# A nanobody on the aromatic face of a cold-shock domain

The starting design is a 116-residue nanobody that lays all three CDR loops across the strands of its target, a cold-shock domain (CSD) protein from Hyphomicrobiales. All structures and outcomes here come from calculation, and none has been tested by experiment.

Target sequence: MTVTGTVAWLDLTKQFGFVALSNGYGDAFLHMSVLKEAGYVWLPRGTKVRVRIEQERGKQRVAEVLEIDTSTARPGENEPIQRKPKT

Starting nanobody: EVQLQASGGGLVQAGGSLRLSCAASRSIFNLPFLGWYRQAPGKQRELVASIIEDDITNYPDSVKGRFAISRDNAENTVYLQMNSLKPEDTAVYYCNTVNRRGREFWGQGTQVTVSS

Numbering runs sequentially along each chain, with no antibody scheme. The binder's Pro32, Phe33, Ile52 and Val98 cover an aromatic patch formed by the target's Phe16, Phe18 and Phe29. Charges ring this patch. On one side, acidic CDR2 residues pair with the target's Lys59 and Arg61. On the other, CDR3 pairs Arg100 with the target's Asp27 and Glu104 with its Lys14.

Each mutant is built from, and compared with, the working design, the best one so far.

## The aromatic patch and its rim

What happens when F33K puts a lysine in CDR1?

Prediction: The mutation is harmless but brings no gain, so the working design stays. Phe33 lies against the target's Lys14 and Phe16. Lysine keeps only the Phe16 contact, while the binder's Pro32 now reaches the target's Phe29. Lysine's long hydrocarbon stem may partly stand in for the ring.

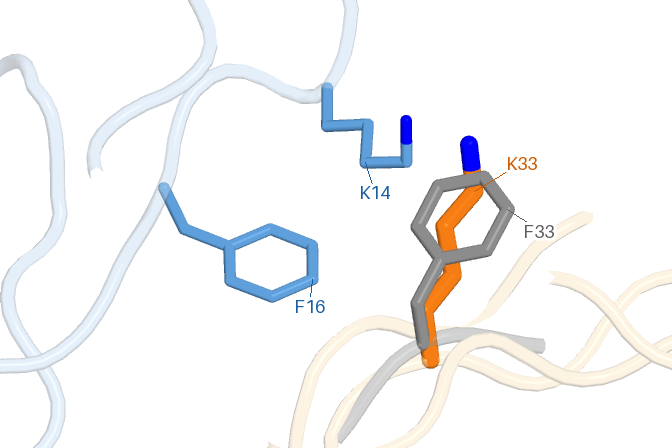
F33K beside the target's Lys14 and Phe16, with the old side chain gray, the new one orange and target residues blue. The close-ups each come from a single predicted structure, whose polar contacts are dashed; the description keeps to bonds found in a majority of the models.

How does E53Y, an acid exchanged for a ring in CDR2, fare?

Prediction: It ranks better and becomes the working design. Glu53 touches the target's Phe29 and makes a backbone hydrogen bond with Arg61. Tyrosine spreads across the target's Phe18, Phe29, Lys59, Gln60 and Arg61, and hydrogen-bonds to the Gln60 backbone. A broad ring probably suits this mix of aromatics and long side chains.

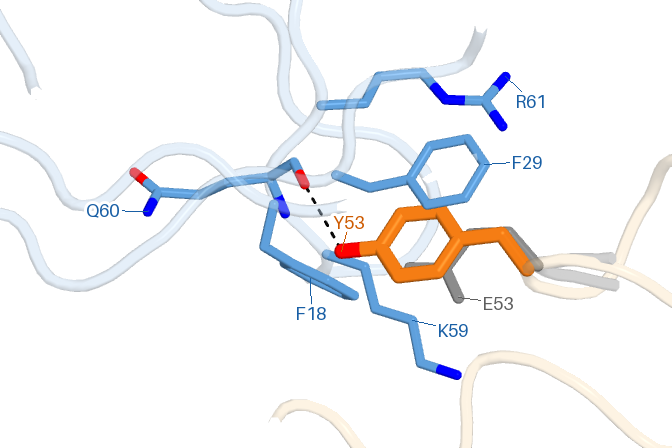
E53Y with the target's Phe18, Phe29, Lys59, Gln60 and Arg61.

What about isoleucine in both CDR2 and CDR3, Y53I/R100I?

Prediction: The calculation strongly disfavors the pair and cannot place the binder reliably. The mutant gives up both the tyrosine ring and the arginine that pairs with the target's Asp27. Either loss could be responsible.

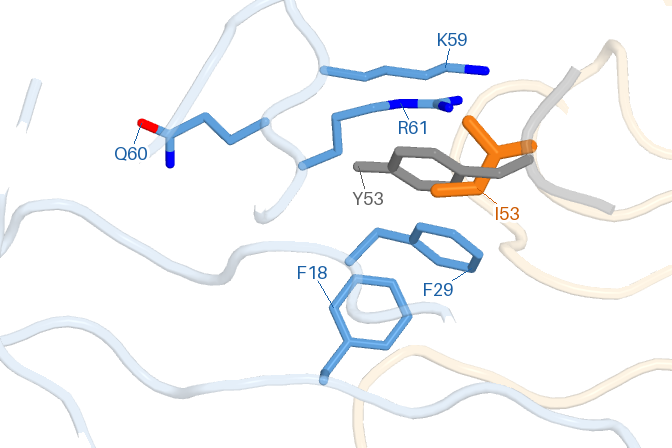
Y53I with the target's Phe18, Phe29, Lys59, Gln60 and Arg61.

What does R100M do by itself in CDR3?

Prediction: It comes out behind. Like arginine, methionine rests on the target's Phe18 and keeps the backbone hydrogen bond to Trp9, but it cannot form the salt bridge with Asp27. That points to the positive charge as a useful part of Arg100.

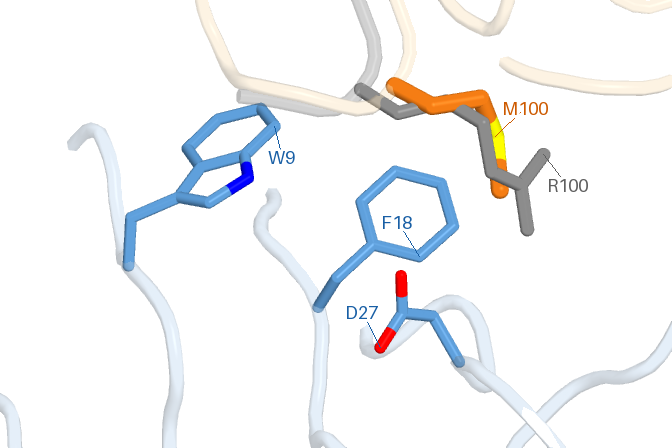
R100M with the target's Trp9, Phe18 and Asp27.

What follows from enlarging a CDR1 and a CDR2 residue together, P32W/D55E?

Prediction: This mutant ranks far worse. Tryptophan extends proline's contacts with the target's Phe16 and Phe18 to Phe29 and Lys59, but the binder's Tyr53 loses Phe18 and its hydrogen bond to Gln60. Glu55 lacks aspartate's salt bridge to the target's Arg61 and still sits near the like-charged Glu56. Crowding and the lost charge pair are both plausible causes.

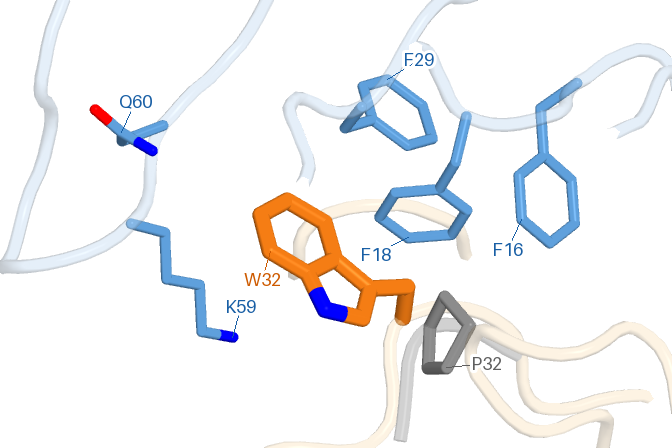
P32W with the target's Phe16, Phe18, Phe29, Lys59 and Gln60.

How does CDR2 respond to the polar pair I52E/Y53Q?

Prediction: It falls far behind, with no dependable binding geometry. Ile52 normally covers the target's Phe16 and Phe29, where a carboxylate would probably be costly to bury. The neighboring tyrosine ring goes too, so the effects cannot be separated.

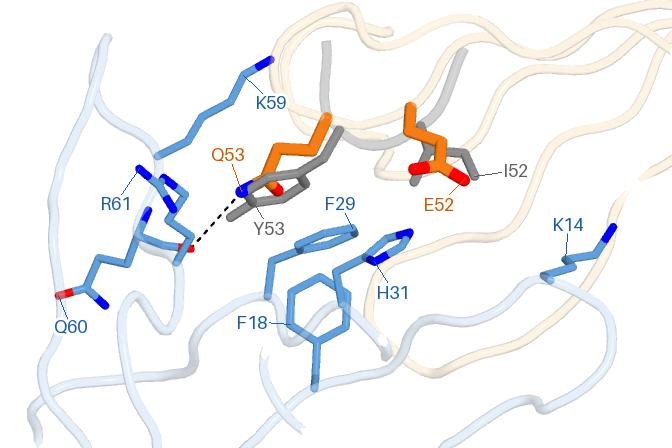
I52E/Y53Q with target residues including Phe18, Phe29, His31 and Lys59.

What does the calculation make of R100P in CDR3?

Prediction: The mutation is very harmful, and the binder's position becomes uncertain. Like methionine, proline has no charge to offer the target's Asp27. It also lacks an amide hydrogen and restricts the loop, which may disrupt the backbone bond to the target's Trp9.

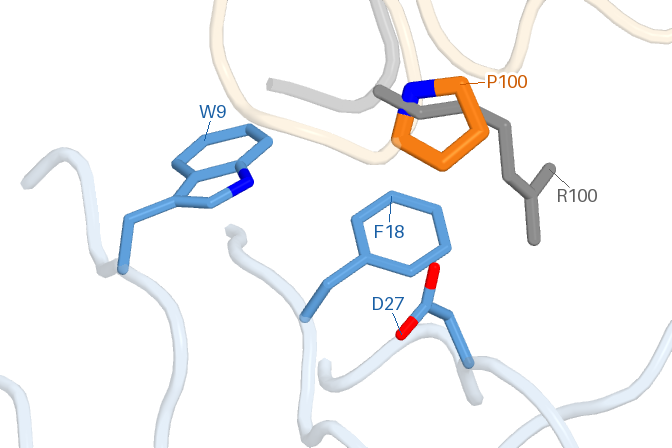
R100P with the target's Trp9, Phe18 and Asp27.

## CDR1 and the loops beside it

Where does F33W/N99T, spanning CDR1 and CDR3, rank?

Prediction: It comes out ahead, and both mutations enter the working design. Trp33 meets the target's Lys14 and Phe16, as phenylalanine does, and Thr99 only grazes Trp9, as asparagine does. The binder's Tyr37 loses its hydrogen bond to the target's Lys14, and Tyr53 lets go of Phe18 and the Gln60 backbone. The contacts do not explain the gain, and neither mutation can be credited alone.

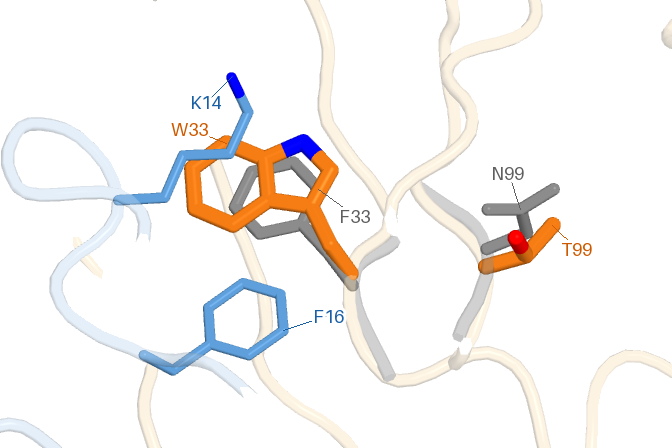
F33W/N99T with the target's Lys14 and Phe16.

What if P32G removes the side chain at this CDR1 position?

Prediction: The mutant ranks far worse. Proline sits snugly on the target's Phe16 and Phe18, whereas glycine hardly reaches them. Glycine probably leaves the rings poorly covered and loosens the loop as well.

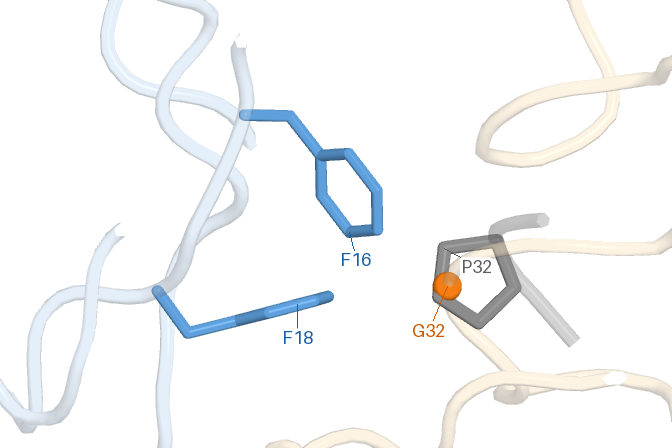
P32G with the target's Phe16 and Phe18.

How does a short acid in CDR2, Y53D, compare with the tyrosine?

Prediction: It is strongly disfavored. Tyr53 lies against the target's Phe29 and Lys59. Aspartate keeps the Phe29 contact and forms salt bridges with Lys59 and Arg61, and the binder's Asp54 also pairs with Lys59. Charge pairs that compete with water apparently do not make up for the ring, consistent with tyrosine outranking glutamate.

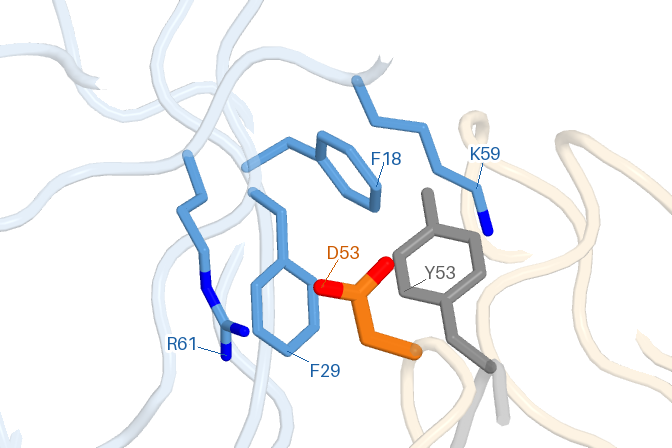
Y53D with the target's Phe18, Phe29, Lys59 and Arg61.

What does one extra carbon in CDR3, V98L, change?

Prediction: The design ranks worse. Leucine touches the same target residues as valine: Trp9, Lys14 and Phe16. Elsewhere, the binder's Tyr53 regains Phe18 and Gln60, Ile56 leaves the target's His31, and the binder's Arg71 nears the like-charged Lys59. The longer side chain may shift the binder, though the contacts give no clear cause.

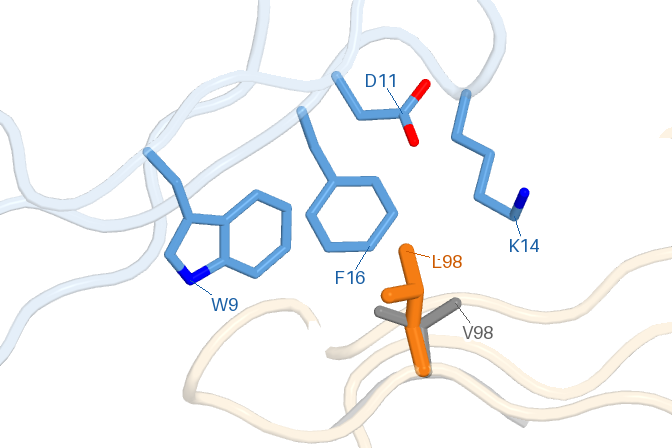
V98L with the target's Trp9, Asp11, Lys14 and Phe16.

How does the small amide of W33N fare in CDR1?

Prediction: It comes out far behind, and no trustworthy complex emerges. Asparagine is short and polar, so it probably cannot cover the target's Phe16 as tryptophan, phenylalanine or even lysine can.

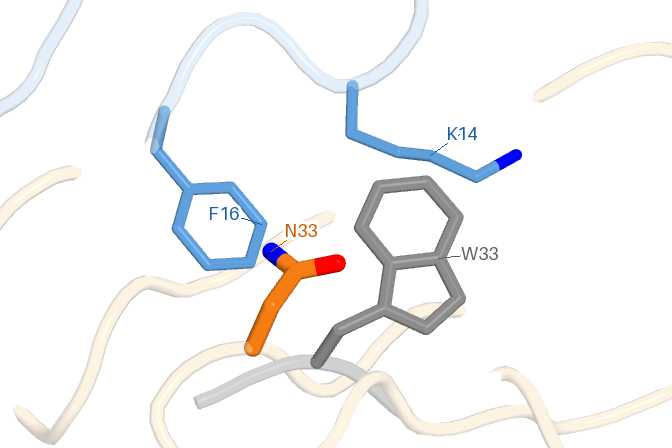
W33N with the target's Lys14 and Phe16.

What results from Y53F/V98Y, which removes a hydroxyl in CDR2 and adds a ring in CDR3?

Prediction: The pair is very harmful, leaving the binding arrangement unresolved. Tyrosine may be too bulky for valine's place against the target's Trp9, Lys14 and Phe16, where leucine already ranks worse. The missing hydroxyl at binder position 53 could also contribute.

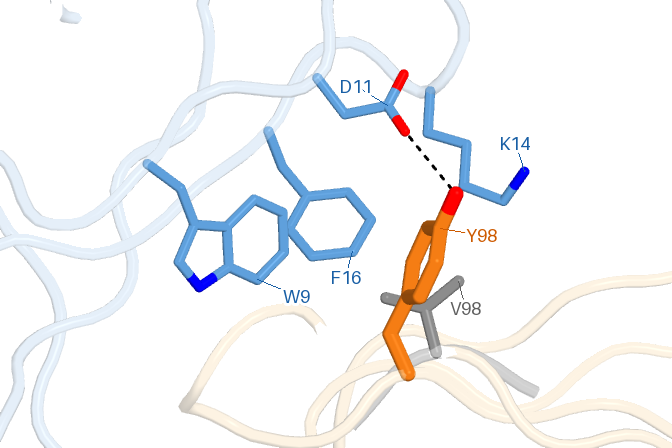
V98Y with the target's Trp9, Asp11, Lys14 and Phe16.

What about leucine for the CDR1 proline, P32L?

Prediction: The calculation strongly disfavors it and settles on no reliable placement. Leucine is nonpolar enough for the target's Phe16 and Phe18, so greasiness seems insufficient. Together with the glycine and tryptophan mutants, this suggests that proline's compact shape or backbone restraint matters.

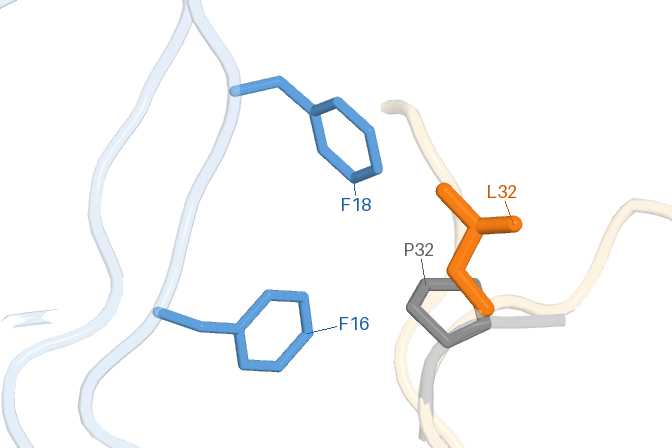
P32L with the target's Phe16 and Phe18.

## The CDR2 and CDR3 flanks

How does I52L/G102F, with a mutation on each flank, turn out?

Prediction: It ranks far worse. Ile52 in the working design touches the target's Phe29, and leucine adds Phe16. Gly102 merely brushes the target's Trp9, while phenylalanine lies against Trp9 and Asp11. Meanwhile the binder's Asp55 loses its salt bridge to the target's Arg61, and Ile56 loses His31. The added contacts may come at the expense of overall fit, with either mutation a possible cause.

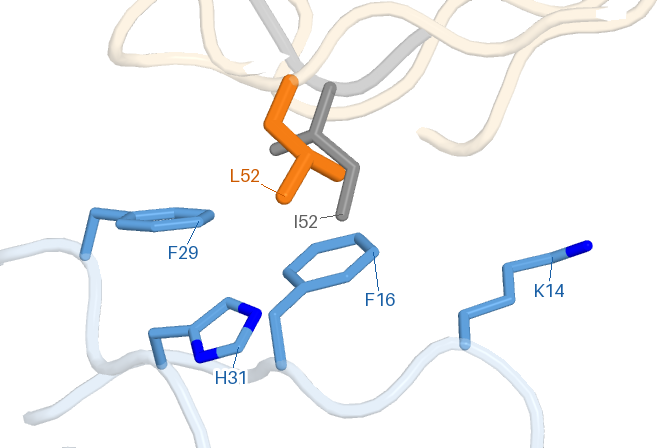
I52L with the target's Lys14, Phe16, Phe29 and His31.

What happens when D55W replaces a CDR2 acid with a large ring?

Prediction: The mutation is favored and joins the working design. Asp55 forms salt bridges with the target's Arg57 and Arg61. Tryptophan instead lies across the target's Phe29, Glu56, Lys59 and Arg61. The binder's Asp54 takes over the Arg57 salt bridge and adds a backbone hydrogen bond to it, although Ile56 loses His31. As at position 53, a ring seems to serve better than an acid.

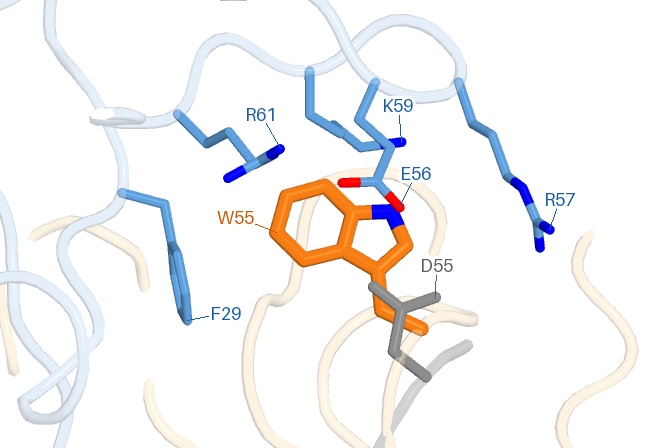
D55W with the target's Phe29, Glu56, Arg57, Lys59 and Arg61.

How does a branched hydrocarbon do in CDR1, with W33I?

Prediction: It falls far behind. Isoleucine keeps the target's Phe16 but loses Lys14, and the binder's Pro32 slips off Phe16. Lysine at this position also misses Lys14 without penalty, so the likelier problem is that a short, branched side chain disturbs its neighbor's fit.

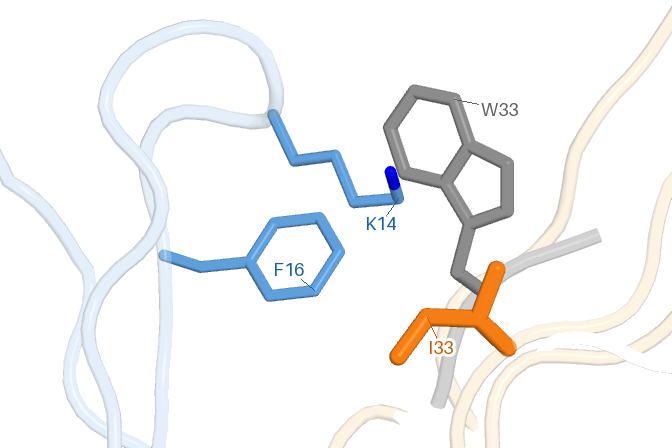
W33I with the target's Lys14 and Phe16.

What does G102L do on its own in CDR3?

Prediction: It ranks worse. Leucine makes fuller contact with the target's Trp9 than glycine does, but the binder's Val98 loses both Trp9 and Phe16. Bulk here seems to trade central contact for peripheral contact, or to disturb a loop shape that glycine allows.

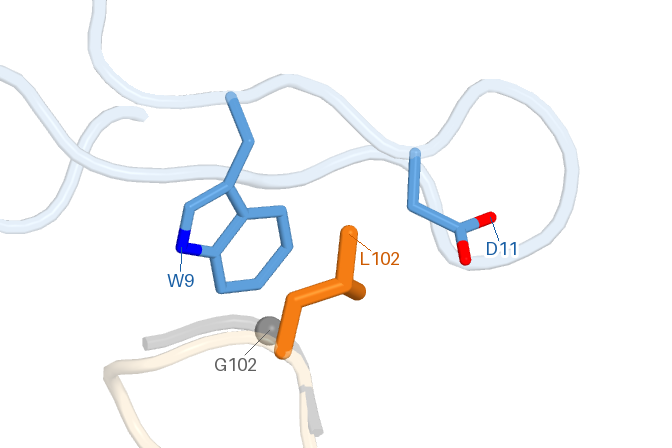
G102L with the target's Trp9 and Asp11.

## What this target wants

The best design carries F33W/E53Y/D55W/N99T. It ranks far better than the start, and its interface is predicted with confidence.

Final nanobody: EVQLQASGGGLVQAGGSLRLSCAASRSIFNLPWLGWYRQAPGKQRELVASIIYDWITNYPDSVKGRFAISRDNAENTVYLQMNSLKPEDTAVYYCNTVTRRGREFWGQGTQVTVSS

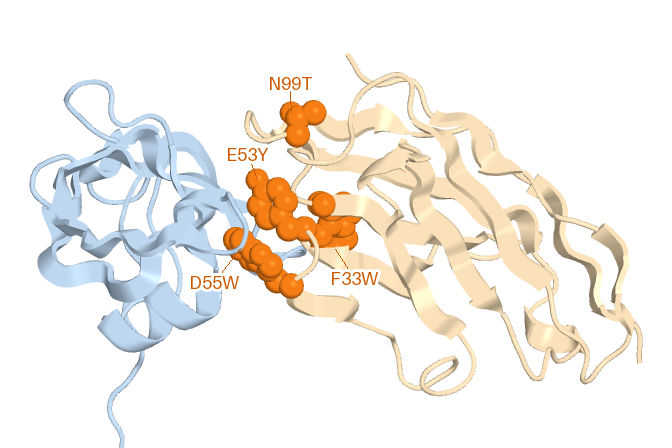
The final complex, with the target pale blue, the binder pale orange and side chains that differ from the start as orange spheres.

The predictions favor close, well-shaped cover for the target's aromatic face. On the binder, that means proline at 32 over the target's Phe16 and Phe18, and compact valine at 98. Position 33 suits a large ring and tolerates lysine, but takes poorly to the shorter asparagine and isoleucine. Ile52 is worth keeping, though it is changed only in double mutants.

Around the target's Phe29 and Lys59, the calculation prefers tyrosine at binder position 53 and tryptophan at 55 to acids. Charges remain at the rim: the binder's Asp54, Arg100 and Glu104 pair with the target's Arg57, Asp27 and Lys14, respectively, with Arg100 the only one tested.

The predictions argue against replacing the binder's Pro32, removing the charge at 100, adding bulk at 98 or 102, and giving up the ring at 53 for salt bridges.